The starting design is a nanobody that sits against a largely helical face of an anti-sigma factor antagonist from Rhodobacterales, touching it with all three CDR loops. None of the nanobodies here has been made or assayed, so all structures and binding effects are predictions.

Target sequence: MMQATETADGVLVLTVTAERIDAASAVHFKDGFRDATAAHGGRVVMDLAPVSFMDSSGLGAMVAALKSLGGRKLEICGLAPAVDKVFRLTRMDKVFIVHEQLDRALTQDGPEGADAA

Starting nanobody: QVQLVESGGGLVQAGGSLRLSCAASGFTFSSLMMAWYRQAPGKQRELVAAIMLFGFTDYADFVKGRFTISRGNAKNTVYLQMNSLSVEDTAVYYCATAPDPDRRIPSEYWGQGTQVTVSS

A model of the two together, with the target as the first chain:
Amino acid sequence: MMQATETADGVLVLTVTAERIDAASAVHFKDGFRDATAAHGGRVVMDLAPVSFMDSSGLGAMVAALKSLGGRKLEICGLAPAVDKVFRLTRMDKVFIVHEQLDRALTQDGPEGADAA
Amino acid sequence: QVQLVESGGGLVQAGGSLRLSCAASGFTFSSLMMAWYRQAPGKQRELVAAIMLFGFTDYADFVKGRFTISRGNAKNTVYLQMNSLSVEDTAVYYCATAPDPDRRIPSEYWGQGTQVTVSS
């Protein structure tokens, strides 16, 4: 459900390979996230570009993933318009660090660097 | 059908406290967010506080630590504890819920509101 790549700077990039994060995929999503991040203590950036649908169970899975990082921020990028609207209407854009696209996330120094403008 | 019912409004002196309640019904299983908004005469409706799944909260800057949003244990119920009230807090307070993300229309629900009046 996820492909994990680590950058030269030690950023873990997780690309979600499913089109949907919903009740049917929520457990698999959470398990995939836990497995991919278990040995990684640095920045985690999740690329949601392939995802075209997210429901309330999918939002819950996203929050569970964030909480599993033990205080680290979860950065996300690539929100399709329909998913972006869900995040804004539910205020989940206040819970996560949101970048417009992956290359913007990777040219930043993390959450503090994102605020430095 | 989703229904939101606010209660707990009324008249209070400046410096006083009120606790607003919002009971939601008609949800099939869950709401990820419940929020309080307010609208004073002649002003636009503005966010006061929001609570999301897993207890995340968001407060407007004007709250300045005076209000606390919380969720009831077993129900789609949300509370707004308002302390240190001032005349500027006078408004109709509305409860709202997040839109259903797997539905396209309509995406949000509102109660009828409860009046809060703060006298000096």
């Amino acid at each position: 459900m996820m492909q994990a790549t680590e950058t030269a700077d030690g950023v873990l990039v997780l690309t979600v390979t499913a089109e949907r994060i919903d009740a049917a995929s929520a457990v698999h999503f959470k398990d995939g996230f836990r497995d991919a991040t278990a040995a990684h203590g640095g920045r985690v950036v999740m690329d949601l570009a392939p995802v075209s649908f997210m429901d309330s169970s999918g939002l819950g899975a996203m929050v569970a993933a964030l909480k599993s990082l033990g205080g680290r921020k979860l950065e996300i990028c690539g929100l399709a318009p329909a998913v972006d609207k869900v995040f804004r209407l539910t205020r989940m854009d206040k819970v996560f660090i949101v970048h417009e696209q992956l290359d913007r996330a990777l040219t930043q120094d993390g959450p503090e660097g994102a605020d430095a403008a | 059908q989703v229904q939101l019912v606010e209660s707990g409004g009324g008249l209070v002196q400046a410096g006083g406290s009120l606790r607003l309640s919002c009971a939601a019904s008609g949800f099939t299983f869950s709401s990820l967010m419940m929020a309080w908004y307010r609208q004073a005469p002649g002003k636009q409706r503005e966010l006061v506080a929001a609570i999301m799944l897993f207890g995340f909260t968001d407060y407007a800057d004007f709250v300045k630590g005076r209000f606390t949003i919380s969720r009831g244990n077993a129900k789609n119920t949300v509370y707004l504890q308002m302390n240190s009230l001032s005349v500027e807090d006078t408004a109709v307070y509305y409860c709202a819920t997040a839109p259903d993300p797997d539905r396209r229309i309509p995406s949000e629900y509102w109660g009828q509101g409860t009046q809060v009046t703060v006298s000096s």

Residues are numbered sequentially along each chain, not by an antibody scheme. In CDR2, Phe54 rests on the target's Gly60 and Val63, Phe56 on its Val63 and Val95, and Met52 on its Arg91 and Met92, while Asp58 forms a salt bridge with that same arginine. Met33 of CDR1 meets target Thr90 and Arg91. In CDR3, Pro99 touches target Leu89, Pro101 lies against target Asp55, Ser56 and Val86, and Asp102 sits near the like charge of Asp55.

## Variant 1: Positions 56, 58, 99 and 107

Changing phenylalanine 56 to aspartate, aspartate 58 to threonine, proline 99 to asparagine and serine 107 to arginine is predicted to impair binding. The variant has no reliable pose from which to read contacts. Putting a charge beside two target valines and giving up the salt bridge to target Arg91 are plausible costs, but the four effects cannot be separated.

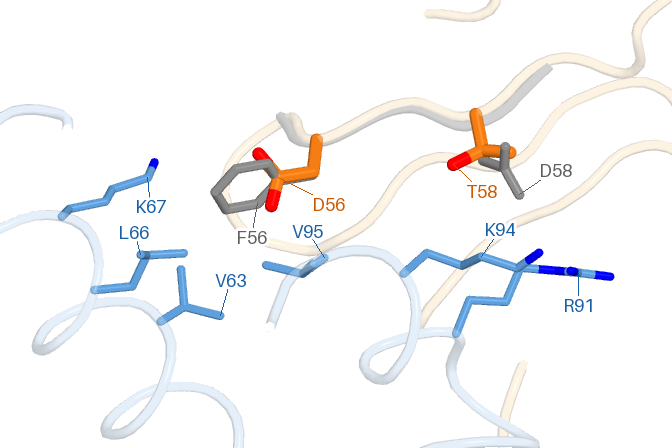
Aspartate 58 to threonine and phenylalanine 56 to aspartate, overlaid on the earlier pose near target Val63, Arg91 and Val95, with old side chains gray, new ones orange and target residues blue. Throughout, dashed lines are the polar contacts of just the one model drawn; the text goes by what most predictions agree on, which may be fewer bonds.

## Variant 2: Positions 56, 98, 105 and 107

Phenylalanine 56 to tyrosine, alanine 98 to leucine, isoleucine 105 to leucine and serine 107 to lysine are together predicted to improve binding. Tyr56 keeps the old ring's contacts with target Val63 and Val95 and adds Met92. In CDR3, Leu98 just grazes target Arg91, while Leu105 and Lys107 make no lasting contact. Broader hydrophobic coverage may explain the gain, though no single substitution can claim it. All four carry forward into the working design.

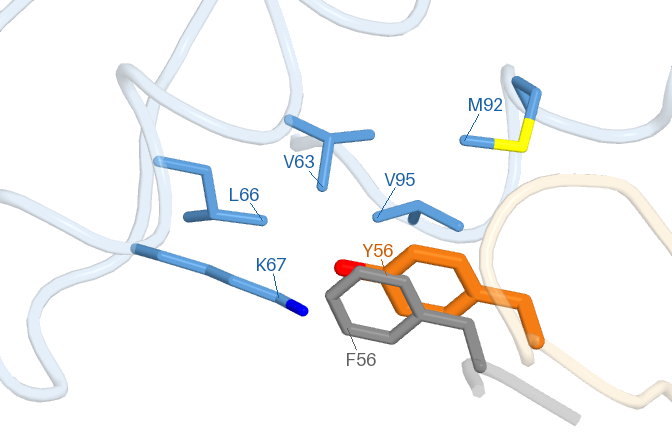
Phenylalanine 56 to tyrosine beside target Val63, Met92 and Val95.

## Variant 3: Position 52

Methionine 52 to tryptophan is expected to hurt badly. The methionine lies against target Arg91, and with tryptophan the nanobody no longer docks convincingly. A rigid double ring is probably too bulky for a space that suits a slim, flexible chain.

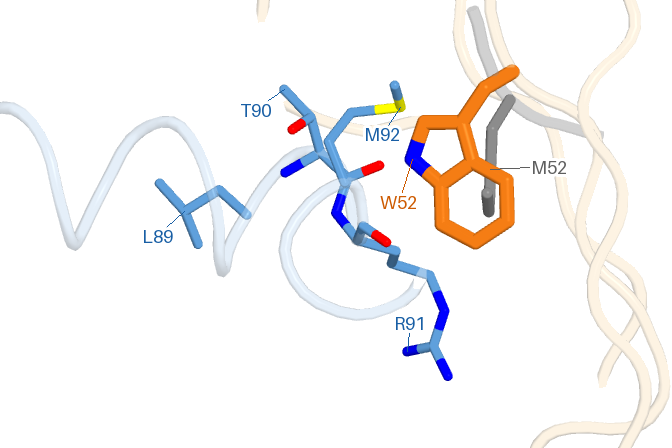
Methionine 52 to tryptophan, overlaid on the earlier pose near target Arg91 and Met92.

## Variant 4: Position 53

Leucine 53 to isoleucine comes out behind in the prediction. This CDR2 leucine only brushes target Ser56, Leu59, Thr90 and Met92, yet its isomer leaves the pose uncertain. Isoleucine branches closer to the backbone, which might disturb the loop that presents the neighboring Phe54.

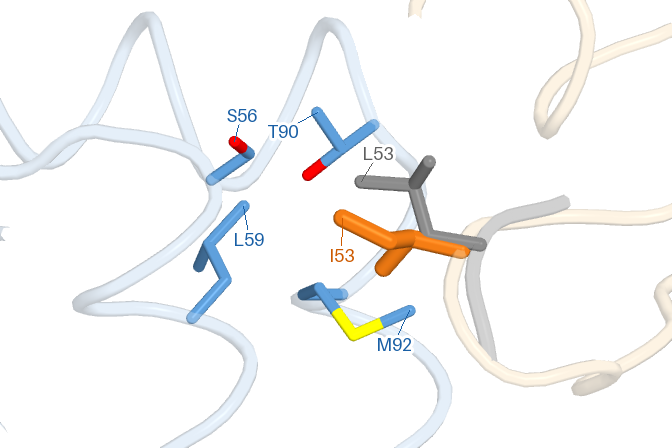
Leucine 53 to isoleucine near target Ser56, Leu59, Thr90 and Met92.

## Variant 5: Positions 33, 54, 56 and 99

Combining methionine 33 to valine, phenylalanine 54 to serine, tyrosine 56 to leucine and proline 99 to valine is predicted to weaken binding greatly. All four original residues touch the target, and no dependable pose remains. One likely cost is the loss of both CDR2 rings, which between them cover the target's nonpolar Leu59, Gly60, Val63, Met92 and Val95.

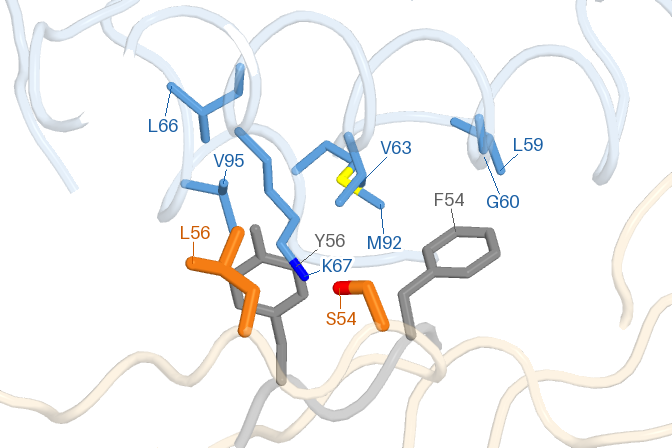
Phenylalanine 54 to serine and tyrosine 56 to leucine near target Leu59, Gly60, Val63 and Val95.

## Variant 6: Positions 101 and 102

Proline 101 to serine with aspartate 102 to arginine is predicted to diminish binding sharply. In the working design, Pro101 touches target Thr90, and Asp102 hydrogen bonds to both the backbone and side chain of target Ser56. Arginine looks like a natural partner for the target's nearby Asp55, but the variant finds no clear placement. Those hydrogen bonds, or the proline's stiffness, may matter more than relieving charge repulsion.

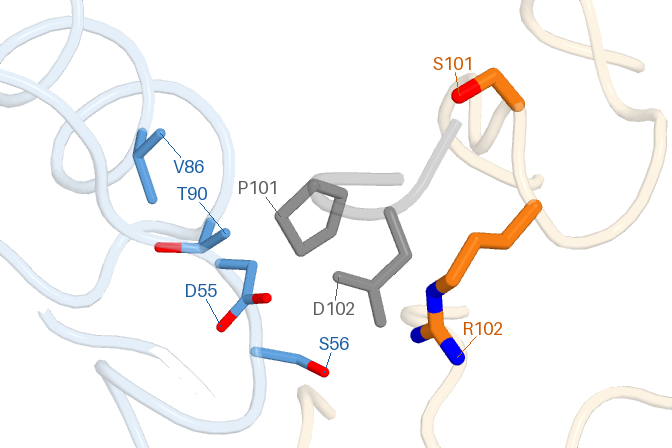
Proline 101 to serine and aspartate 102 to arginine, overlaid on the earlier pose near target Asp55, Ser56 and Thr90.

## Variant 7: Positions 33, 50, 56 and 102

Methionine 33 to valine, alanine 50 to serine, tyrosine 56 to isoleucine and aspartate 102 to isoleucine together come out far behind in the prediction. Isoleucine can reproduce neither the flat ring at 56 nor the aspartate's hydrogen bonds to target Ser56. The other two substitutions alter residues beside target Thr90 and Arg91. With no trustworthy pose, the blame cannot be divided.

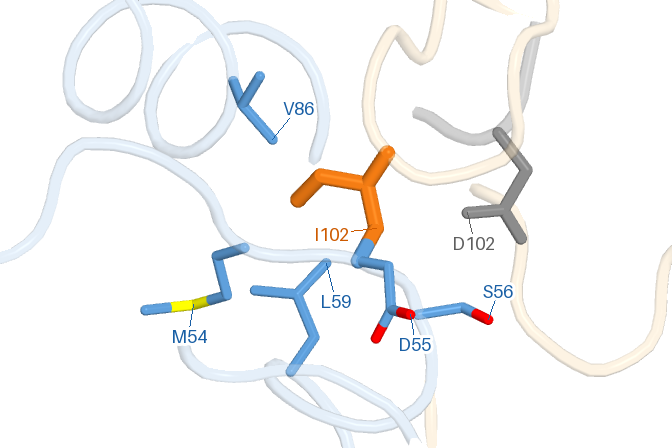
Aspartate 102 to isoleucine near target Asp55, Ser56 and Leu59.

## Variant 8: Position 33

Methionine 33 to glycine is predicted to strengthen binding. This CDR1 position gives up its contact with target Thr90, but CDR3 gains: Leu98 now settles against target Arg91, and Pro101 reaches target Leu59. Removing the side chain seems to give the neighboring loop room to fit more closely. Gly33 joins the working design.

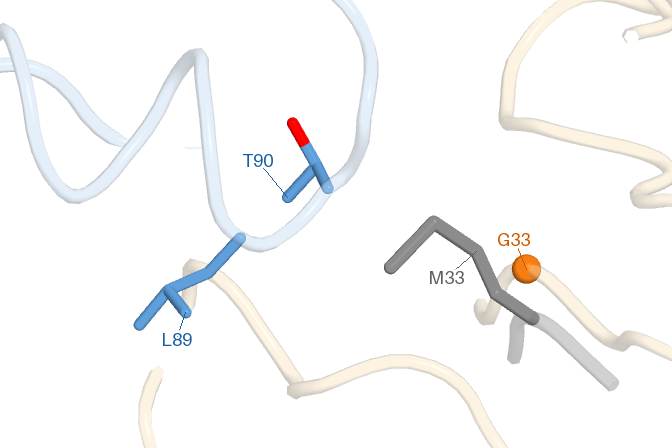
Methionine 33 to glycine beside target Leu89 and Thr90.

## Variant 9: Positions 53, 54, 56 and 98

Leucine 53 to isoleucine, phenylalanine 54 to histidine, tyrosine 56 to leucine and leucine 98 to isoleucine are jointly expected to hurt a great deal. No well-defined complex emerges. Ile53 was already unfavorable alone, and the more polar histidine is probably a poor substitute for Phe54 against target Leu59, Gly60, Val63 and Met92. The newly gained contact with target Arg91 is also at stake.

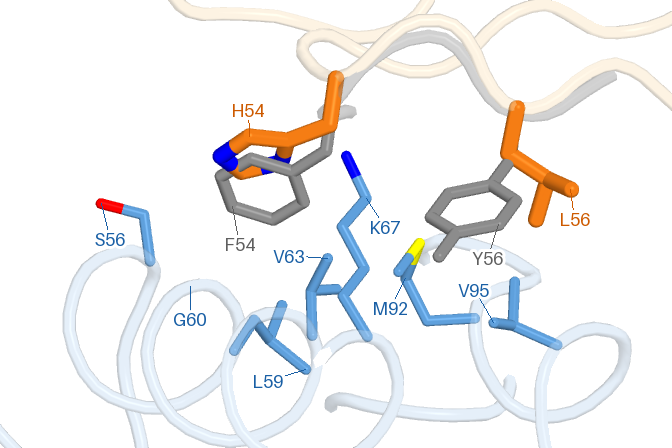
Phenylalanine 54 to histidine and tyrosine 56 to leucine, overlaid on the earlier pose near target Leu59, Val63, Met92 and Val95.

## Variant 10: Position 104

Arginine 104 to aspartate is predicted to impair binding severely. Arg104 has no stable contact with the target, so the interface does not explain why the pose becomes unreliable. One possibility is that another negative charge near the nanobody's own Asp100 and Asp102 reshapes CDR3.

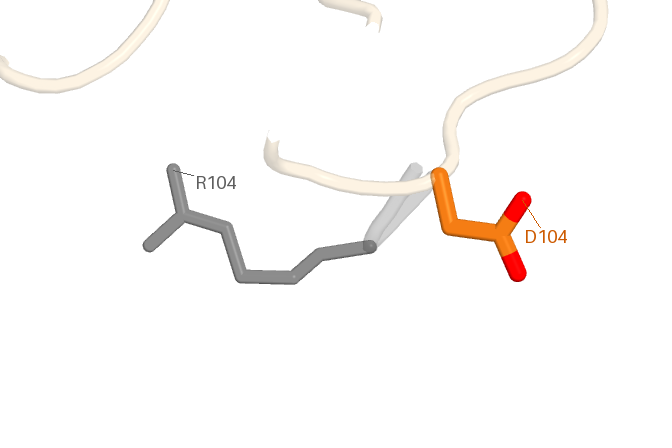
Arginine 104 to aspartate, overlaid on the earlier pose, with no target residue close enough to draw.

## Variant 11: Positions 52 and 108

Methionine 52 to leucine with glutamate 108 to glutamine is predicted to boost binding. Leu52 keeps the contact with target Arg91 and also meets Met92, suggesting that a compact, branched side chain fits this spot well. Position 108 in CDR3 stays off the target, although removing its charge could contribute. Both substitutions enter the working design.

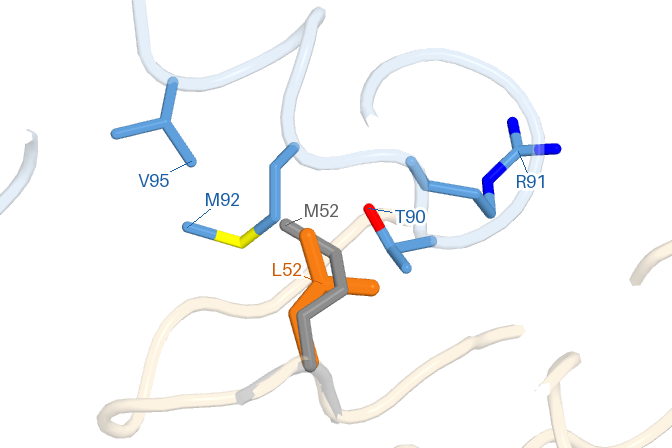
Methionine 52 to leucine beside target Arg91 and Met92.

## Variant 12: Positions 32 and 100

Changing leucine 32 to histidine and aspartate 100 to serine is predicted to weaken binding. Neither position, in CDR1 and CDR3 respectively, holds onto the target before or after. Elsewhere, Asp58 picks up target Lys94 and Pro101 picks up target Val86, so the contacts do not account for the decline.

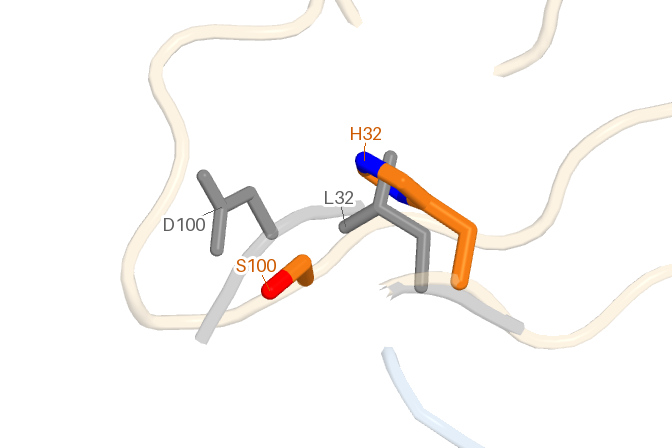
Leucine 32 to histidine and aspartate 100 to serine, with no target residue near enough to show.

## Variant 13: Positions 56 and 107

Reverting tyrosine 56 to phenylalanine and lysine 107 to serine is expected to hurt. The ring still touches target Val63, Met92 and Val95, and position 107 makes no persistent contact either way. Nothing in these contacts shows whether the missing hydroxyl or the missing charge is responsible.

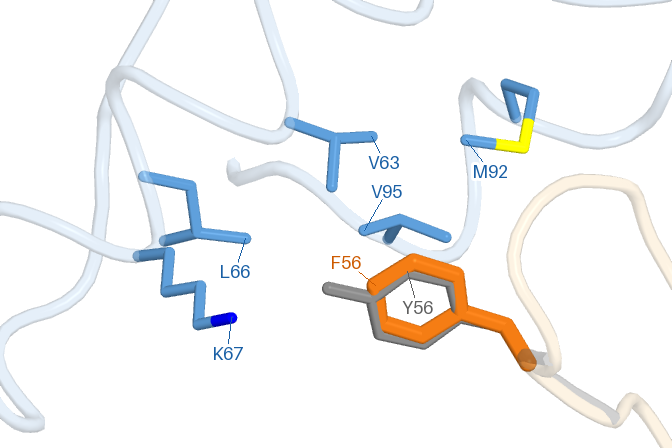
Tyrosine 56 to phenylalanine beside target Val63, Met92 and Val95.

## Variant 14: Leucine at 56

Tyrosine 56 to leucine, on its own, comes out far behind in the prediction. Leucine reaches the same target residues, Val63, Met92 and Val95, but the nanobody's Leu52 loses its hold on Met92. Being hydrophobic is apparently not enough here: a broad, flat ring may fill the patch better and help seat the rest of CDR2.

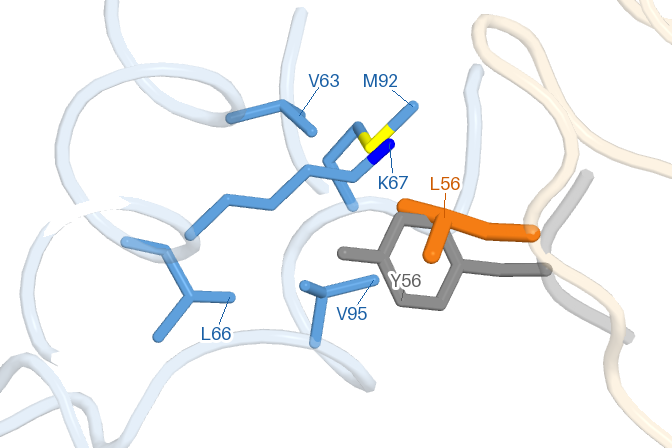
Tyrosine 56 to leucine beside target Val63, Met92 and Val95.

## Variant 15: Positions 33, 56, 104 and 105

Glycine 33 to methionine, tyrosine 56 to phenylalanine, arginine 104 to aspartate and leucine 105 to valine are together predicted to diminish binding heavily. The nanobody cannot be placed with any certainty. The set undoes the favorable Gly33 and repeats the charge reversal at 104, making those two the likeliest causes.

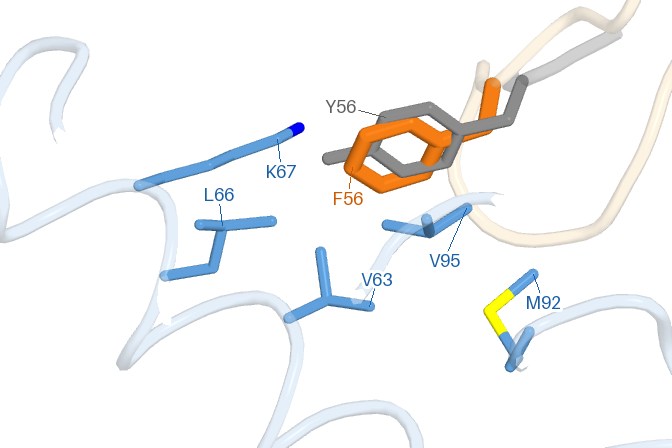
Tyrosine 56 to phenylalanine near target Val63, Leu66, Lys67, Met92 and Val95.

## Variant 16: Positions 32 and 106

Leucine 32 to histidine with proline 106 to aspartate is predicted to impair binding greatly. Neither position steadily touches the target in either design, so contacts offer no explanation. Pro106 may brace CDR3, and because His32 appears in two unfavorable variants, the leucine may have a supporting role too.

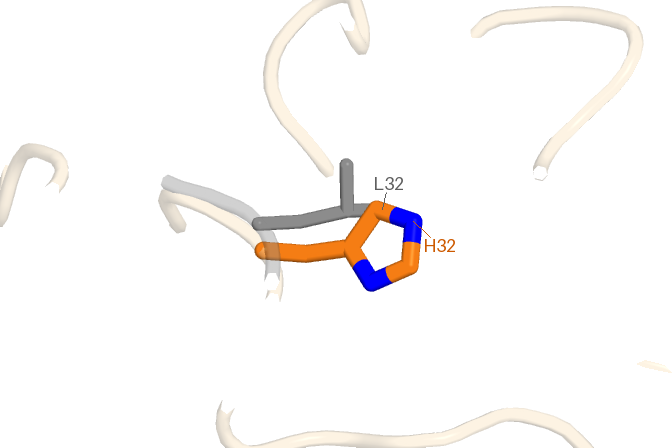
Leucine 32 to histidine, with no target residue within drawing range.

## Variant 17: Histidine at 56

Tyrosine 56 to histidine is predicted to weaken binding. The smaller, more polar ring keeps target Val95 but loses Val63 and Met92. The nanobody's Phe54 also slips off Met92, and a new contact between Asp58 and target Lys94 apparently does not make up for the thinner hydrophobic packing.

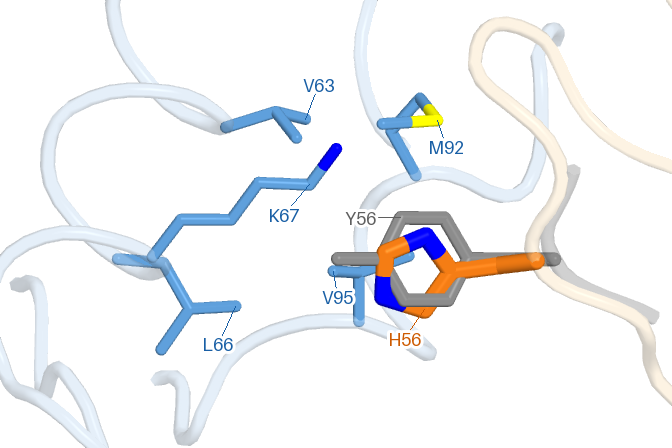
Tyrosine 56 to histidine near target Val63, Met92 and Val95.

## Variant 18: Phenylalanine at 56

Tyrosine 56 to phenylalanine alone leaves predicted binding essentially unchanged. Contacts with target Val63, Met92 and Val95 persist, so the hydroxyl seems dispensable. This points to the loss of Lys107, alone or in combination, as the cost in variant 13. The working design keeps its tyrosine.

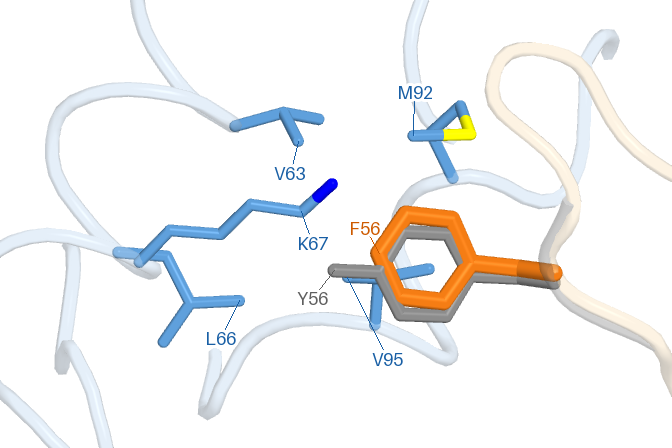
Tyrosine 56 to phenylalanine, shown with target Val63, Met92 and Val95.

## Variant 19: Positions 56 and 99

Tyrosine 56 to tryptophan with proline 99 to serine is expected to hurt severely. Trp56 keeps target Val63 and Val95 but trades Met92 for Lys67, while Ser99 stays on target Leu89 and adds a backbone-to-backbone hydrogen bond with it. The pose shifts, and Leu52 also loses target Met92. The larger ring or a looser CDR3 could be pulling the nanobody out of register.

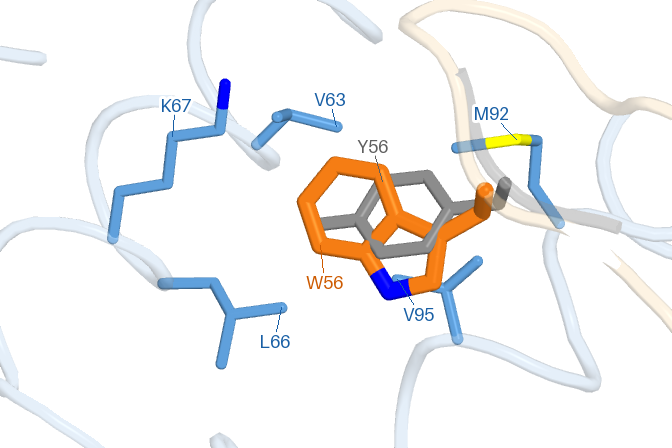
Tyrosine 56 to tryptophan near target Val63, Lys67, Met92 and Val95.

## The final design

The best design is variant 11, which comes out far ahead of the start in the prediction, with moderate confidence in its modelled interface. It carries Gly33, Leu52, Tyr56, Leu98, Leu105, Lys107 and Gln108.

Final nanobody: QVQLVESGGGLVQAGGSLRLSCAASGFTFSSLGMAWYRQAPGKQRELVAAILLFGYTDYADFVKGRFTISRGNAKNTVYLQMNSLSVEDTAVYYCATLPDPDRRLPKQYWGQGTQVTVSS

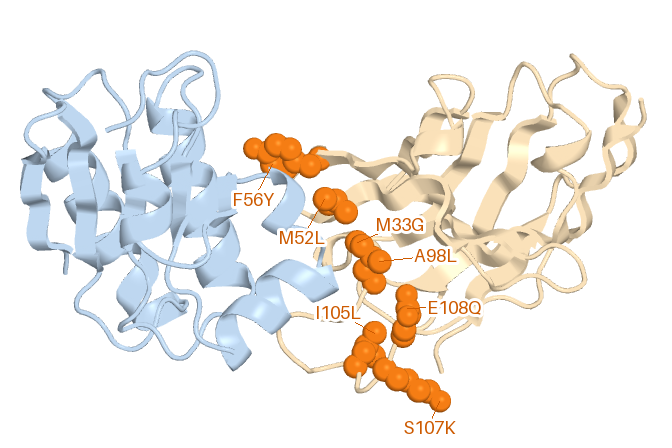
The final complex, with the target pale blue, the nanobody pale orange and side chains that differ from the start as orange spheres.

## What this target wants

The predictions favor a CDR2 that covers the target's hydrophobic patch of Leu59, Gly60, Val63, Met92 and Val95. That means phenylalanine at 54, tyrosine or phenylalanine at 56, and a medium-sized hydrophobic residue such as leucine at 52. Lost contact with target Met92 repeatedly accompanies weaker predicted binding.

Around that patch, the favored design holds target Arg91 with a salt bridge from Asp58 and packing from Leu52 and Leu98, with glycine at 33 apparently making room. Pro99 rests on target Leu89, Pro101 on target Ser56, Leu59 and Thr90, and Asp102 hydrogen bonds to Ser56. These prolines and aspartates were only replaced in combinations, so their individual worth is less certain.

The predictions disfavor tryptophan at 52, isoleucine at 53, leucine or histidine at 56, and aspartate at 104. They also suggest caution with the nanobody's Leu32, Asp100, Pro106 and Lys107, since a loop residue can matter without touching the target.